# A minibinder against Nocardiaceae chorismate mutase

The target was chorismate mutase from Nocardiaceae.

Target sequence: MADFQHSTGTDAHGEIAQTHDRNPGDDLEKFRRQLDAIDATLLETVRERLLLCLQIGEWKRTSHVPMMQPSRVHVVQERARQFARQHNLSPEFFSSLYELLIAETCRLEDLVIDGPEANVENVRESVGPRSGLTR

Starting binder sequence: SSEEASERYLAKLRAKYMAKDAVRAARRQGHPITEEEIEAAAEEYAEKLLALKPELTEEQRATLREQLLEIFNRAMEEVLR

Predicted starting complex, target first:
């Protein structure tokens, strides 16, 4: 083993900082860029979750499994509350967040389970393409 | 409280879709849902939601059961409309 410089990838951060000349506008813009990146990941993750719920809905339709599973809804809600408590965040906020997620997944699964084959395709299209950040 | 509002909302959401599940089950068996099937579905809904709250006293469970049956029957009326 002759090369020890090969493993250093720390030079990828060419960010320029003017910490001694900071003004509030530059700092705020940096925070906004960080939030935008986090929001992009959040939106894509929610999209992926919705697509999986469509897949589950189709499985429930063909397997004749009931759509509503109250114990599963409870588990998901309690998990969200517990996560919030562990991180010193609001359990009420995380419960409300998952309430929205549950309501939308129920809406999508309902459309898939009640619909014909063509309706399944329309529901998949309504979840939308990857570019949900446009208009 | 916001927690009580959230629980009430989710109770109604569960009732809506469990009522739809009951109607779907009757359809698969080849008939419109009967009154006996509606009553059985309402009891299943109440029992499953009560099971989520094992800490309740018997008096509290009886009160909640009555509220849940009312919620389910309203949801079934909307589904059948």
């Amino acid at each position: 083993m002759a090369d020890f410089q090969h493993s250093t990838g720390t030079d990828a951060h060419g960010e320029i900082a003017q910490t001694h000349d900071r003004n509030p506008g530059d700092d705020l813009e940096k925070f906004r860029r960080q939030l935008d990146a986090i929001d992009a990941t959040l939106l894509e993750t929610v999209r992926e979750r919705l697509l999986l719920c469509l897949q589950i809905g189709e499985w429930k339709r063909t397997s004749h499994v009931p759509m509503m599973q109250p114990s599963r809804v409870h588990v998901v809600q309690e998990r969200a509350r517990q996560f919030a408590r562990q991180h010193n965040l609001s359990p009420e906020f995380f419960s409300s967040l998952y309430e929205l997620l549950i309501a939308e997944t129920c809406r999508l699964e309902d459309l898939v389970i009640d619909g014909p084959e063509a309706n399944v395709e329309n529901v998949r299209e309504s979840v939308g393409p990857r570019s949900g950040l446009t208009r | 409280s916001s927690e009580e509002a959230s629980e009430r909302y989710l109770a109604k959401l569960r009732a809506k879709y469990m009522a739809k599940d009951a109607v779907r089950a009757a359809r698969r068996q080849g008939h419109p849902i009967t009154e006996e099937e509606i009553e059985a579905a309402a009891e299943e809904y109440a029992e499953k939601l009560l099971a989520l709250k094992p800490e309740l006293t018997e008096e509290q469970r009886a009160t909640l059961r009555e509220q849940l049956l009312e919620i389910f029957n309203r949801a079934m009326e909307e589904v059948l409309r």

All structures and outcomes here were computed, and none was confirmed by experiment.

## The binder's first helix

Trial 1 changed binder Asp21 to Glu. The aspartate had rested against target Pro66 and Met67 and hydrogen-bonded to the backbone of Met67 and Met68. The variant was predicted to bind far worse, and the starting binder remained the working design. No reliable placement on the target emerged. Glutamate keeps the charge but is one carbon longer, which probably put its carboxylate out of register with the backbone.

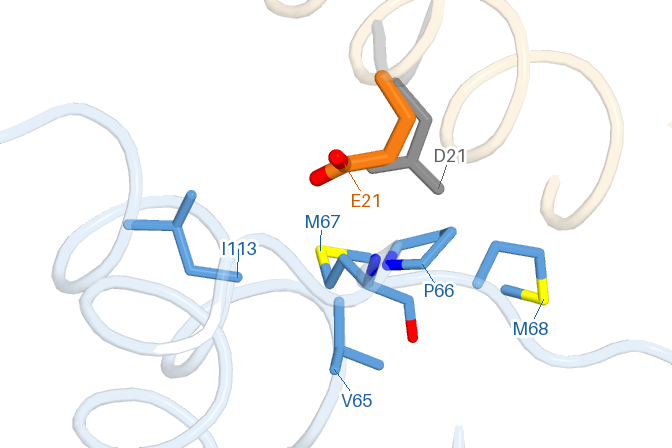
Asp21 to Glu, overlaid on the earlier pose near target Pro66, Met67 and Met68, with the old side chain gray, the new one orange and target residues blue. Here and below, any dashes link polar atoms that lie close in one sampled model; the text goes by what most predictions agree on, which may be fewer bonds.

Trial 2 combined two binder mutations, Tyr9 to Phe and Arg14 to Phe. Tyr9 had leaned on target Glu99, while Arg14 had covered target Met68, Pro70 and Val73 and hydrogen-bonded to the Pro70 backbone. The pair was predicted to bind far better and was carried into the working design. Each phenylalanine touched the same residues as its predecessor, although the hydrogen bond was gone. Removing a charge from a nonpolar patch may have helped, as may losing the tyrosine hydroxyl, but this trial could not separate the two.

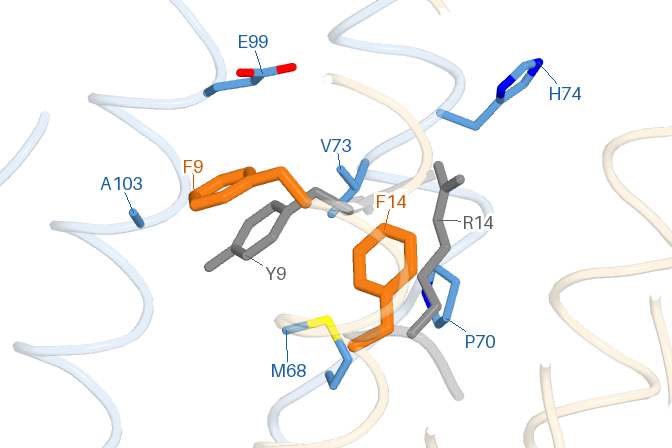
Tyr9 to Phe and Arg14 to Phe, with target Met68, Pro70, Val73 and Glu99.

Trial 3 changed binder Glu3 to Arg, at a position with no lasting target contact. Predicted binding was about the same, and the mutation was not kept. The arginine lay near the like charge of target Arg81, and binder Leu10 lost contact with target Gln77. A side chain at the end of a helix may have enough freedom to make such repulsion cheap.

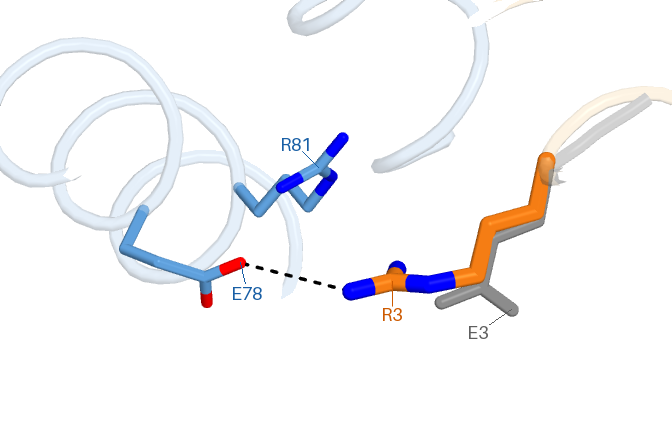
Glu3 to Arg, with target Glu78 and Arg81.

In trial 4, binder Arg24 to Gly was paired with Arg27 to Pro. Arg24 had formed salt bridges with target Asp110 and Asp114 and lain against Ile113, whereas Arg27 had no regular partner. The pair was expected to hurt greatly and was discarded. The complex could not be modelled with confidence. Glycine cannot make the salt bridges, and both glycine and proline tend to destabilize helices, so either mutation or both could have been responsible.

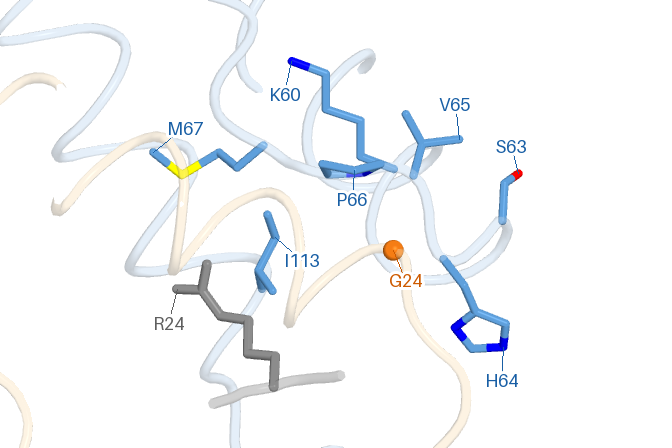
Arg24 to Gly, overlaid on the earlier pose near target His64, Pro66, Met67 and Ile113.

## The patches around target Gln77 and Asp114

Trial 5 changed binder Leu10 to Tyr. In the working design, the leucine had touched only target Gln77. The variant was predicted to bind better and became the working design. Tyrosine reached target Val73, Gln77, Glu99 and Ile102 and hydrogen-bonded to Gln77, while binder Leu13 gained contact with target Cys106. A large ring with a polar tip seemed to suit this mixed surface, spanning a gap that leucine had only partly filled.

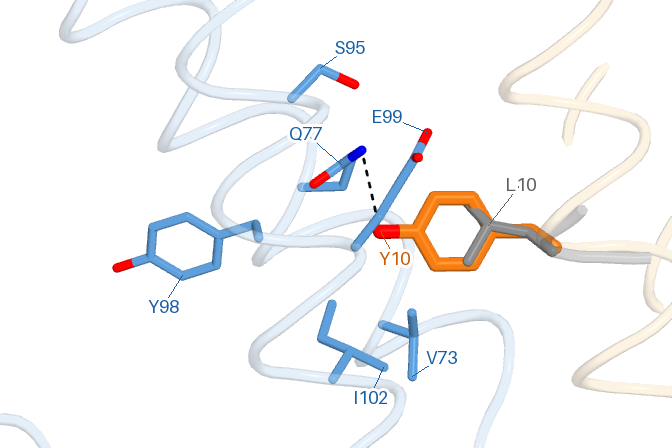
Leu10 to Tyr, with target Val73, Gln77, Glu99 and Ile102.

Trial 6 tested binder Arg24 to Phe, replacing the partner of target Asp110, Ile113 and Asp114. This was predicted to bind far worse, so Arg24 stayed. The ring touched target Arg61 and Asp114 but could form no salt bridge. Binder Lys16 paired with Asp110 instead, while binder Tyr17 lost that residue and binder Met18 lost target Met68 and Pro70. The acidic patch apparently needed a positive charge from position 24, and the substitute lysine did not make up for it.

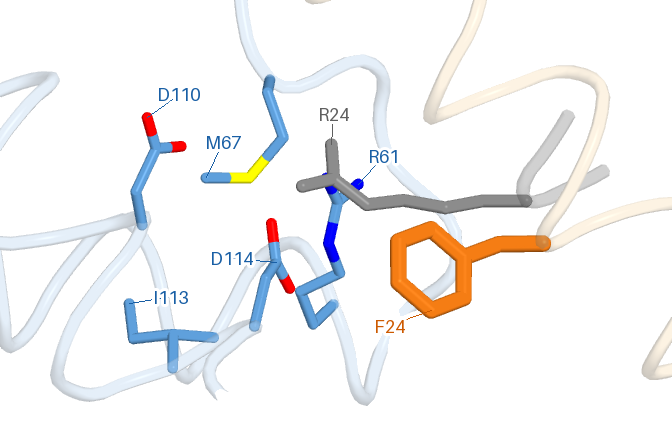
Arg24 to Phe, with target Arg61, Asp110, Ile113 and Asp114.

## Target Pro70 and the loop before it

Trial 7 moved to the binder's second helix with Leu49 to His. The leucine had sat against target Pro70. The mutation was expected to make little difference and was not adopted. Histidine found no consistent partner, though binder Leu13 picked up target Met68. The contact from position 49 was probably peripheral.

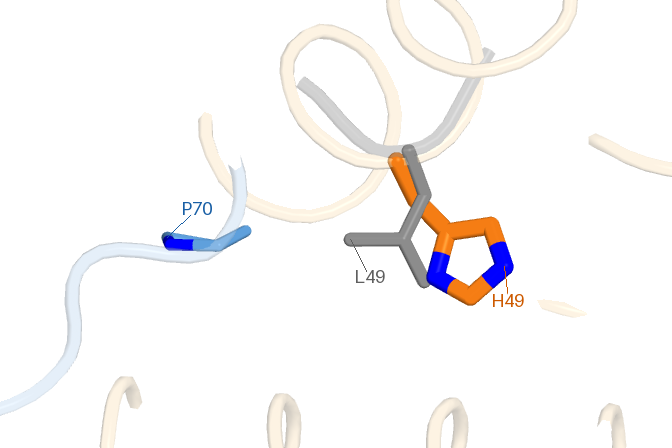
Leu49 to His, with target Pro70.

Trial 8 changed binder Phe14 to Asn, replacing the ring that lay across target Met68, Pro70 and Val73. The mutation was expected to help, and it joined the working design. Asparagine touched only Pro70, and binder Tyr10 lost its hydrogen bond to target Gln77. These reduced contacts did not explain the gain. They did suggest that an aromatic ring was unnecessary at position 14, and that a small, neutral side chain could serve there.

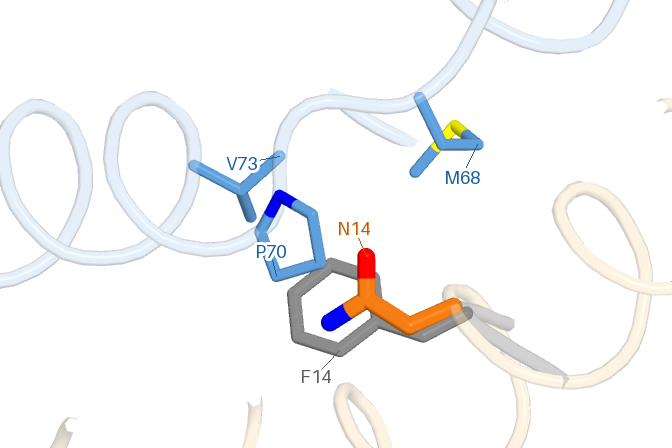
Phe14 to Asn, with target Met68, Pro70 and Val73.

Trial 9 changed binder Met18 to Phe, where the methionine had nestled against target Met68 and Pro70. Predicted binding was worse, and Met18 was retained. The ring kept both partners, and a few contacts appeared elsewhere, but binder Asp21 lost its hydrogen bond to the Met68 backbone. Binder Arg28 and Lys48 also parted from target His64 and Pro70, respectively. A rigid ring may have fitted beside the loop less easily than flexible methionine.

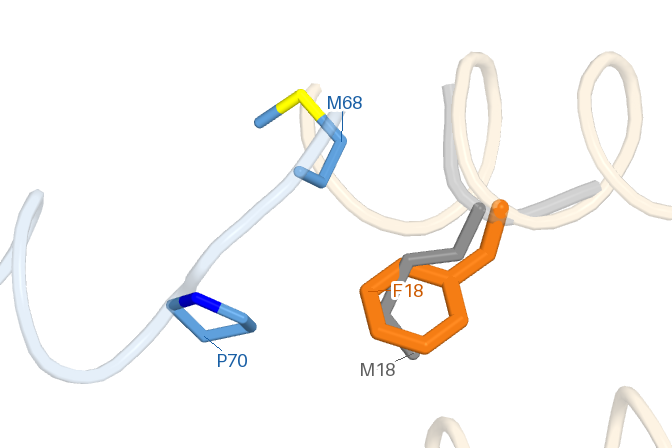
Met18 to Phe, with target Met68 and Pro70.

Trial 10 applied binder Asp21 to Glu to the current working design, in which the aspartate still touched target Pro66 and Met67 and bonded to the Met67 and Met68 backbone. It was expected to hurt severely and was dropped. As in trial 1, no dependable pose was found. The gains made elsewhere had evidently not relaxed the need for a short side chain here.

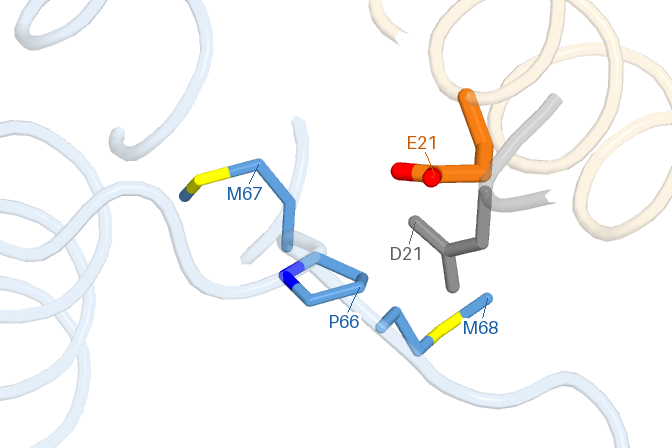
Asp21 to Glu, with target Pro66, Met67 and Met68.

## The target surface around Glu99

Trial 11 changed binder Phe9 to Val, at the position that leaned on target Glu99. The variant was predicted to bind worse and was set aside. Valine only grazed Glu99. It was probably too short to cover the glutamate's carbon chain as the ring had, and its branching near the backbone is also less favorable in a helix.

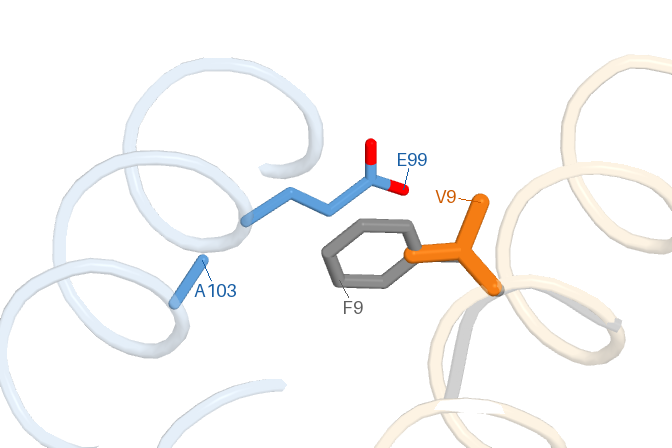
Phe9 to Val, with target Glu99 and Ala103.

Trial 12 tried Phe9 to Leu at the same binder position facing target Glu99. This was predicted to bind far worse, leaving Phe9 in place. Leucine did reach Glu99, but the binder shifted on the target and its Ser6 lost a hydrogen bond to target Ser95. Since leucine fared worse than the smaller valine, reach alone could not account for the results. The flat shape of an aromatic ring may have mattered for seating the helix.

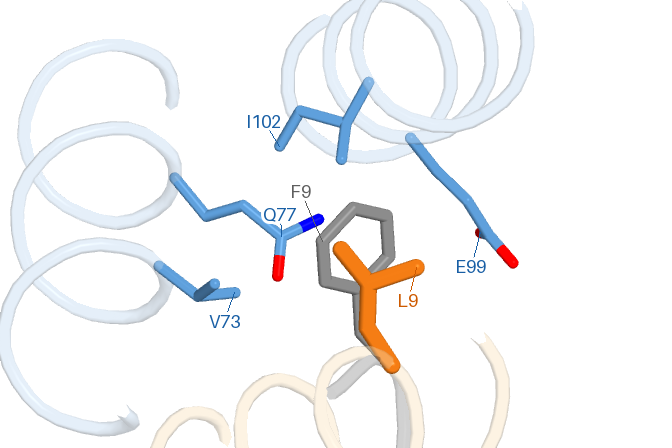
Phe9 to Leu, with the old binder overlaid on the new pose near target Val73, Gln77, Glu99 and Ile102.

In trial 13, the mutation was binder Tyr10 to Ser. The tyrosine had spanned target Val73, Gln77, Glu99 and Ile102. The change was expected to hurt, and Tyr10 was kept. Serine hydrogen-bonded to Gln77 but gave up all of the ring's packing. Together with trials 5 and 8, this suggested that filling the space counted for more than that hydrogen bond.

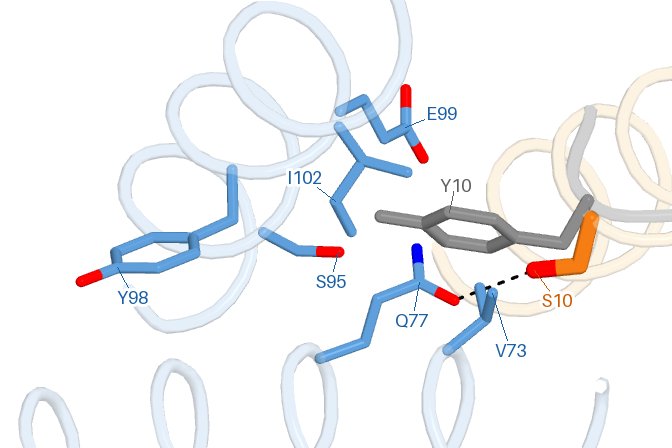
Tyr10 to Ser, with target Val73, Gln77, Glu99 and Ile102.

## The target loop from His64 through Met68

Trial 14 combined binder Glu3 to Arg with Asp21 to Asn. Glu3 had only brushed target Arg81, while Asp21 had held the loop at target Pro66, Met67 and Met68. The pair was predicted to bind far worse and was not carried forward. No trustworthy complex was obtained. Because Glu3 to Arg alone had been neutral in an earlier design, suspicion fell mainly on Asn21. Asparagine matches aspartate in size but lacks the charge and swaps one hydrogen-bond acceptor for a donor, probably a poor match for backbone NH groups.

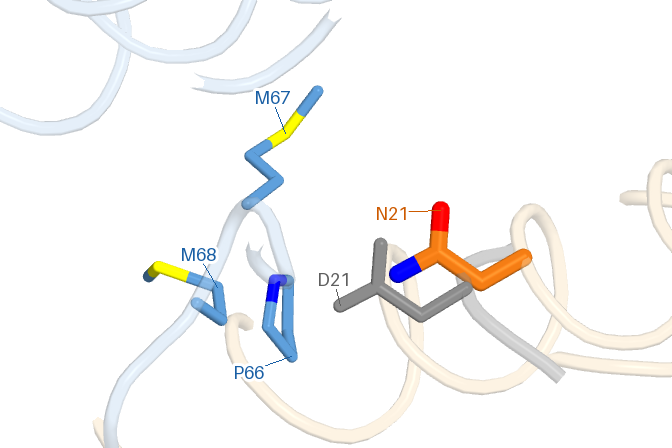
Asp21 to Asn, with target Pro66, Met67 and Met68.

Trial 15 made two binder mutations, Met18 to Ile and Arg28 to Val. Met18 had touched target Met68 and Pro70, and Arg28 had lain against target His64 and hydrogen-bonded to it. Together they were expected to hurt greatly, and both were discarded. Neither new residue held a contact with the target, and binder Ser6, Leu13 and Tyr17 each lost one, despite gains at binder Phe9 and Tyr10. Both branched replacements probably lacked the reach of the originals, but their shares of the loss were unknown.

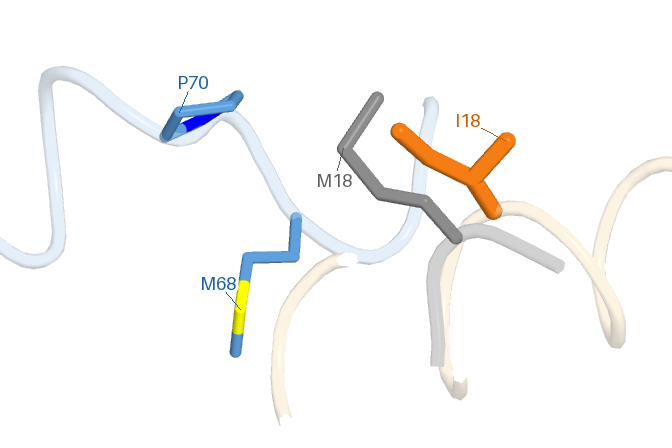
Met18 to Ile, with target Met68 and Pro70.

## The target helix bearing Cys106 and Asp110

Trial 16 changed binder Lys20 to Glu. The lysine had rested on target Asp110 and formed a salt bridge with it. The variant was predicted to bind far worse and was left behind. Its position on the target was too uncertain to read contacts from. Reversing the charge presumably turned attraction into repulsion beside target Asp110 and Asp114.

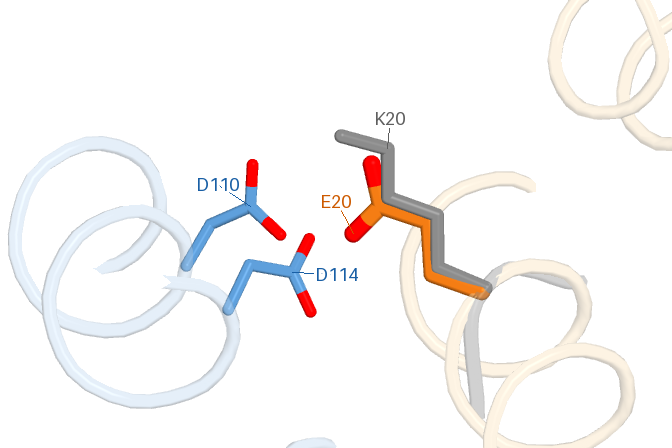
Lys20 to Glu, overlaid on the earlier pose near target Asp110 and Asp114.

Trial 17 changed binder Tyr17 to Leu. The tyrosine had reached from target Met67 and Met68 across to Cys106 and Asp110. This mutation was expected to hurt badly, so Tyr17 remained. Leucine kept only the two methionines, and binder Arg24 lost its salt bridge to Asp110 while binder Lys20 stopped packing against it. The long ring had probably tied the target's loop and helix into one binding surface, and helped position the binder's charged residues.

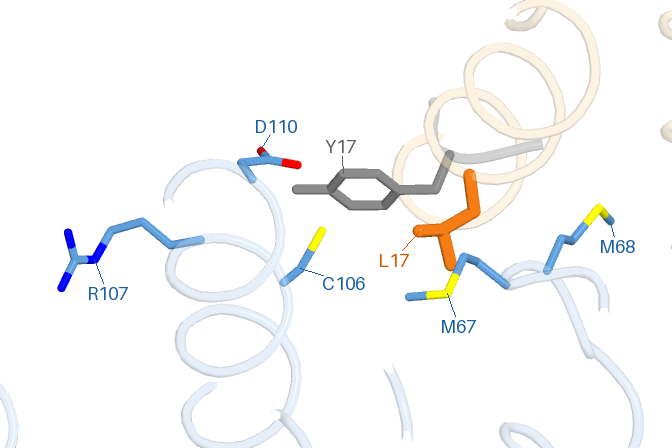
Tyr17 to Leu, with target Met67, Met68, Cys106 and Asp110.

Trial 18 tested binder Arg24 to Leu, opposite the arginine's partners Asp110, Ile113 and Asp114 on the target. Predicted binding was far worse, and the working design was unchanged. Leucine touched only target Arg61. As in trial 6, binder Lys16 paired with Asp110 while binder Tyr17 lost it. Similar results from an aromatic and an aliphatic replacement pointed to the missing salt bridges as the likely cause.

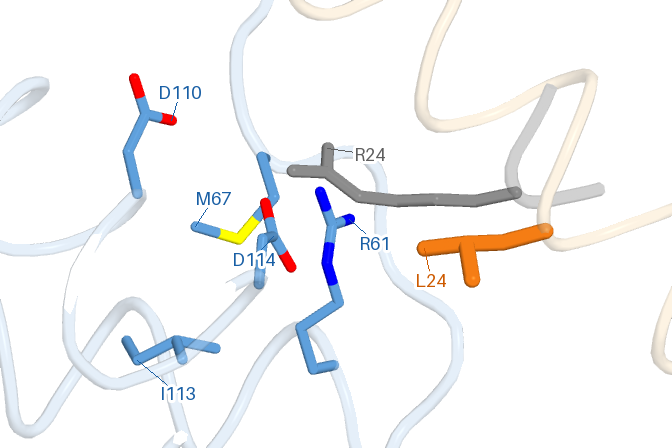
Arg24 to Leu, with target Arg61, Asp110, Ile113 and Asp114.

Trial 19 changed binder Leu13 to Met, where leucine had touched target Cys106. The variant was predicted to bind worse and was not kept. Methionine reached target Ile102 and Ala103 as well as Cys106, so lost contacts offered no explanation. Ordering a more flexible side chain may have cost more than the extra packing returned.

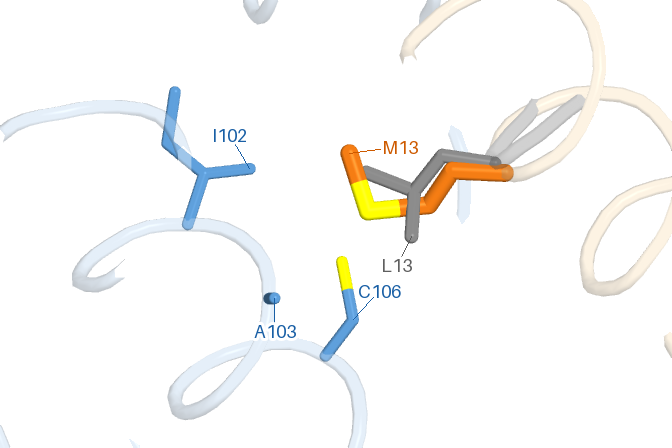
Leu13 to Met, with target Ile102, Ala103 and Cys106.

## The interface as a whole

The best design was the one from trial 8, which was predicted to bind far better than the starting binder and had a confidently modelled interface. It carried three net mutations: Tyr9 to Phe, Leu10 to Tyr and Arg14 to Asn, the last by way of phenylalanine.

Final binder sequence: SSEEASERFYAKLNAKYMAKDAVRAARRQGHPITEEEIEAAAEEYAEKLLALKPELTEEQRATLREQLLEIFNRAMEEVLR

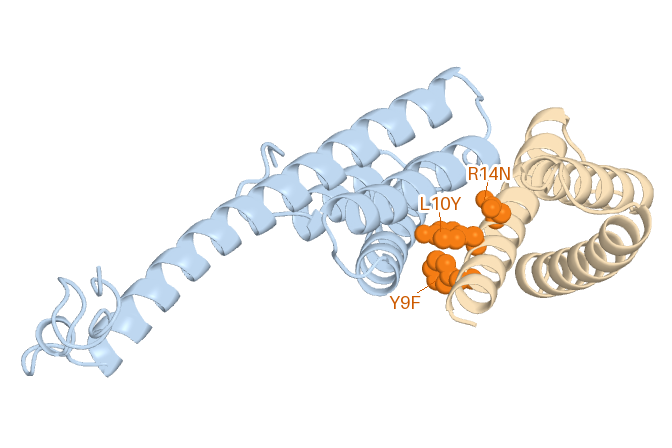
The final complex, with the target pale blue, the binder pale orange and the side chains that differ from the start as orange spheres.

Against this target, the predictions favored an interface carried mainly by the binder's first helix, with two polar anchors. Binder Asp21 offered a short carboxylate to the backbone of target Met67 and Met68. Binder Lys20 and Arg24 supplied positive charge to the acidic patch formed by target Asp110 and Asp114.

Aromatic side chains were favored at three binder positions: Phe9 against target Glu99, Tyr10 between target Val73, Gln77, Glu99 and Ile102, and Tyr17 bridging the target's two methionines to Cys106 and Asp110. Elsewhere on the binder, the preferences were for leucine at 13, a small, neutral asparagine at 14 and flexible methionine at 18. Binder positions 3 and 49 tolerated the substitutions tried.

The predictions argued against lengthening Asp21 and probably against neutralizing it, against an acid at binder position 20, and against nonpolar side chains at 24. They also disfavored shrinking the three aromatic residues. Added contacts alone were an unreliable guide: Met13 touched more of the target and was expected to hurt, whereas Asn14 touched less and was expected to help.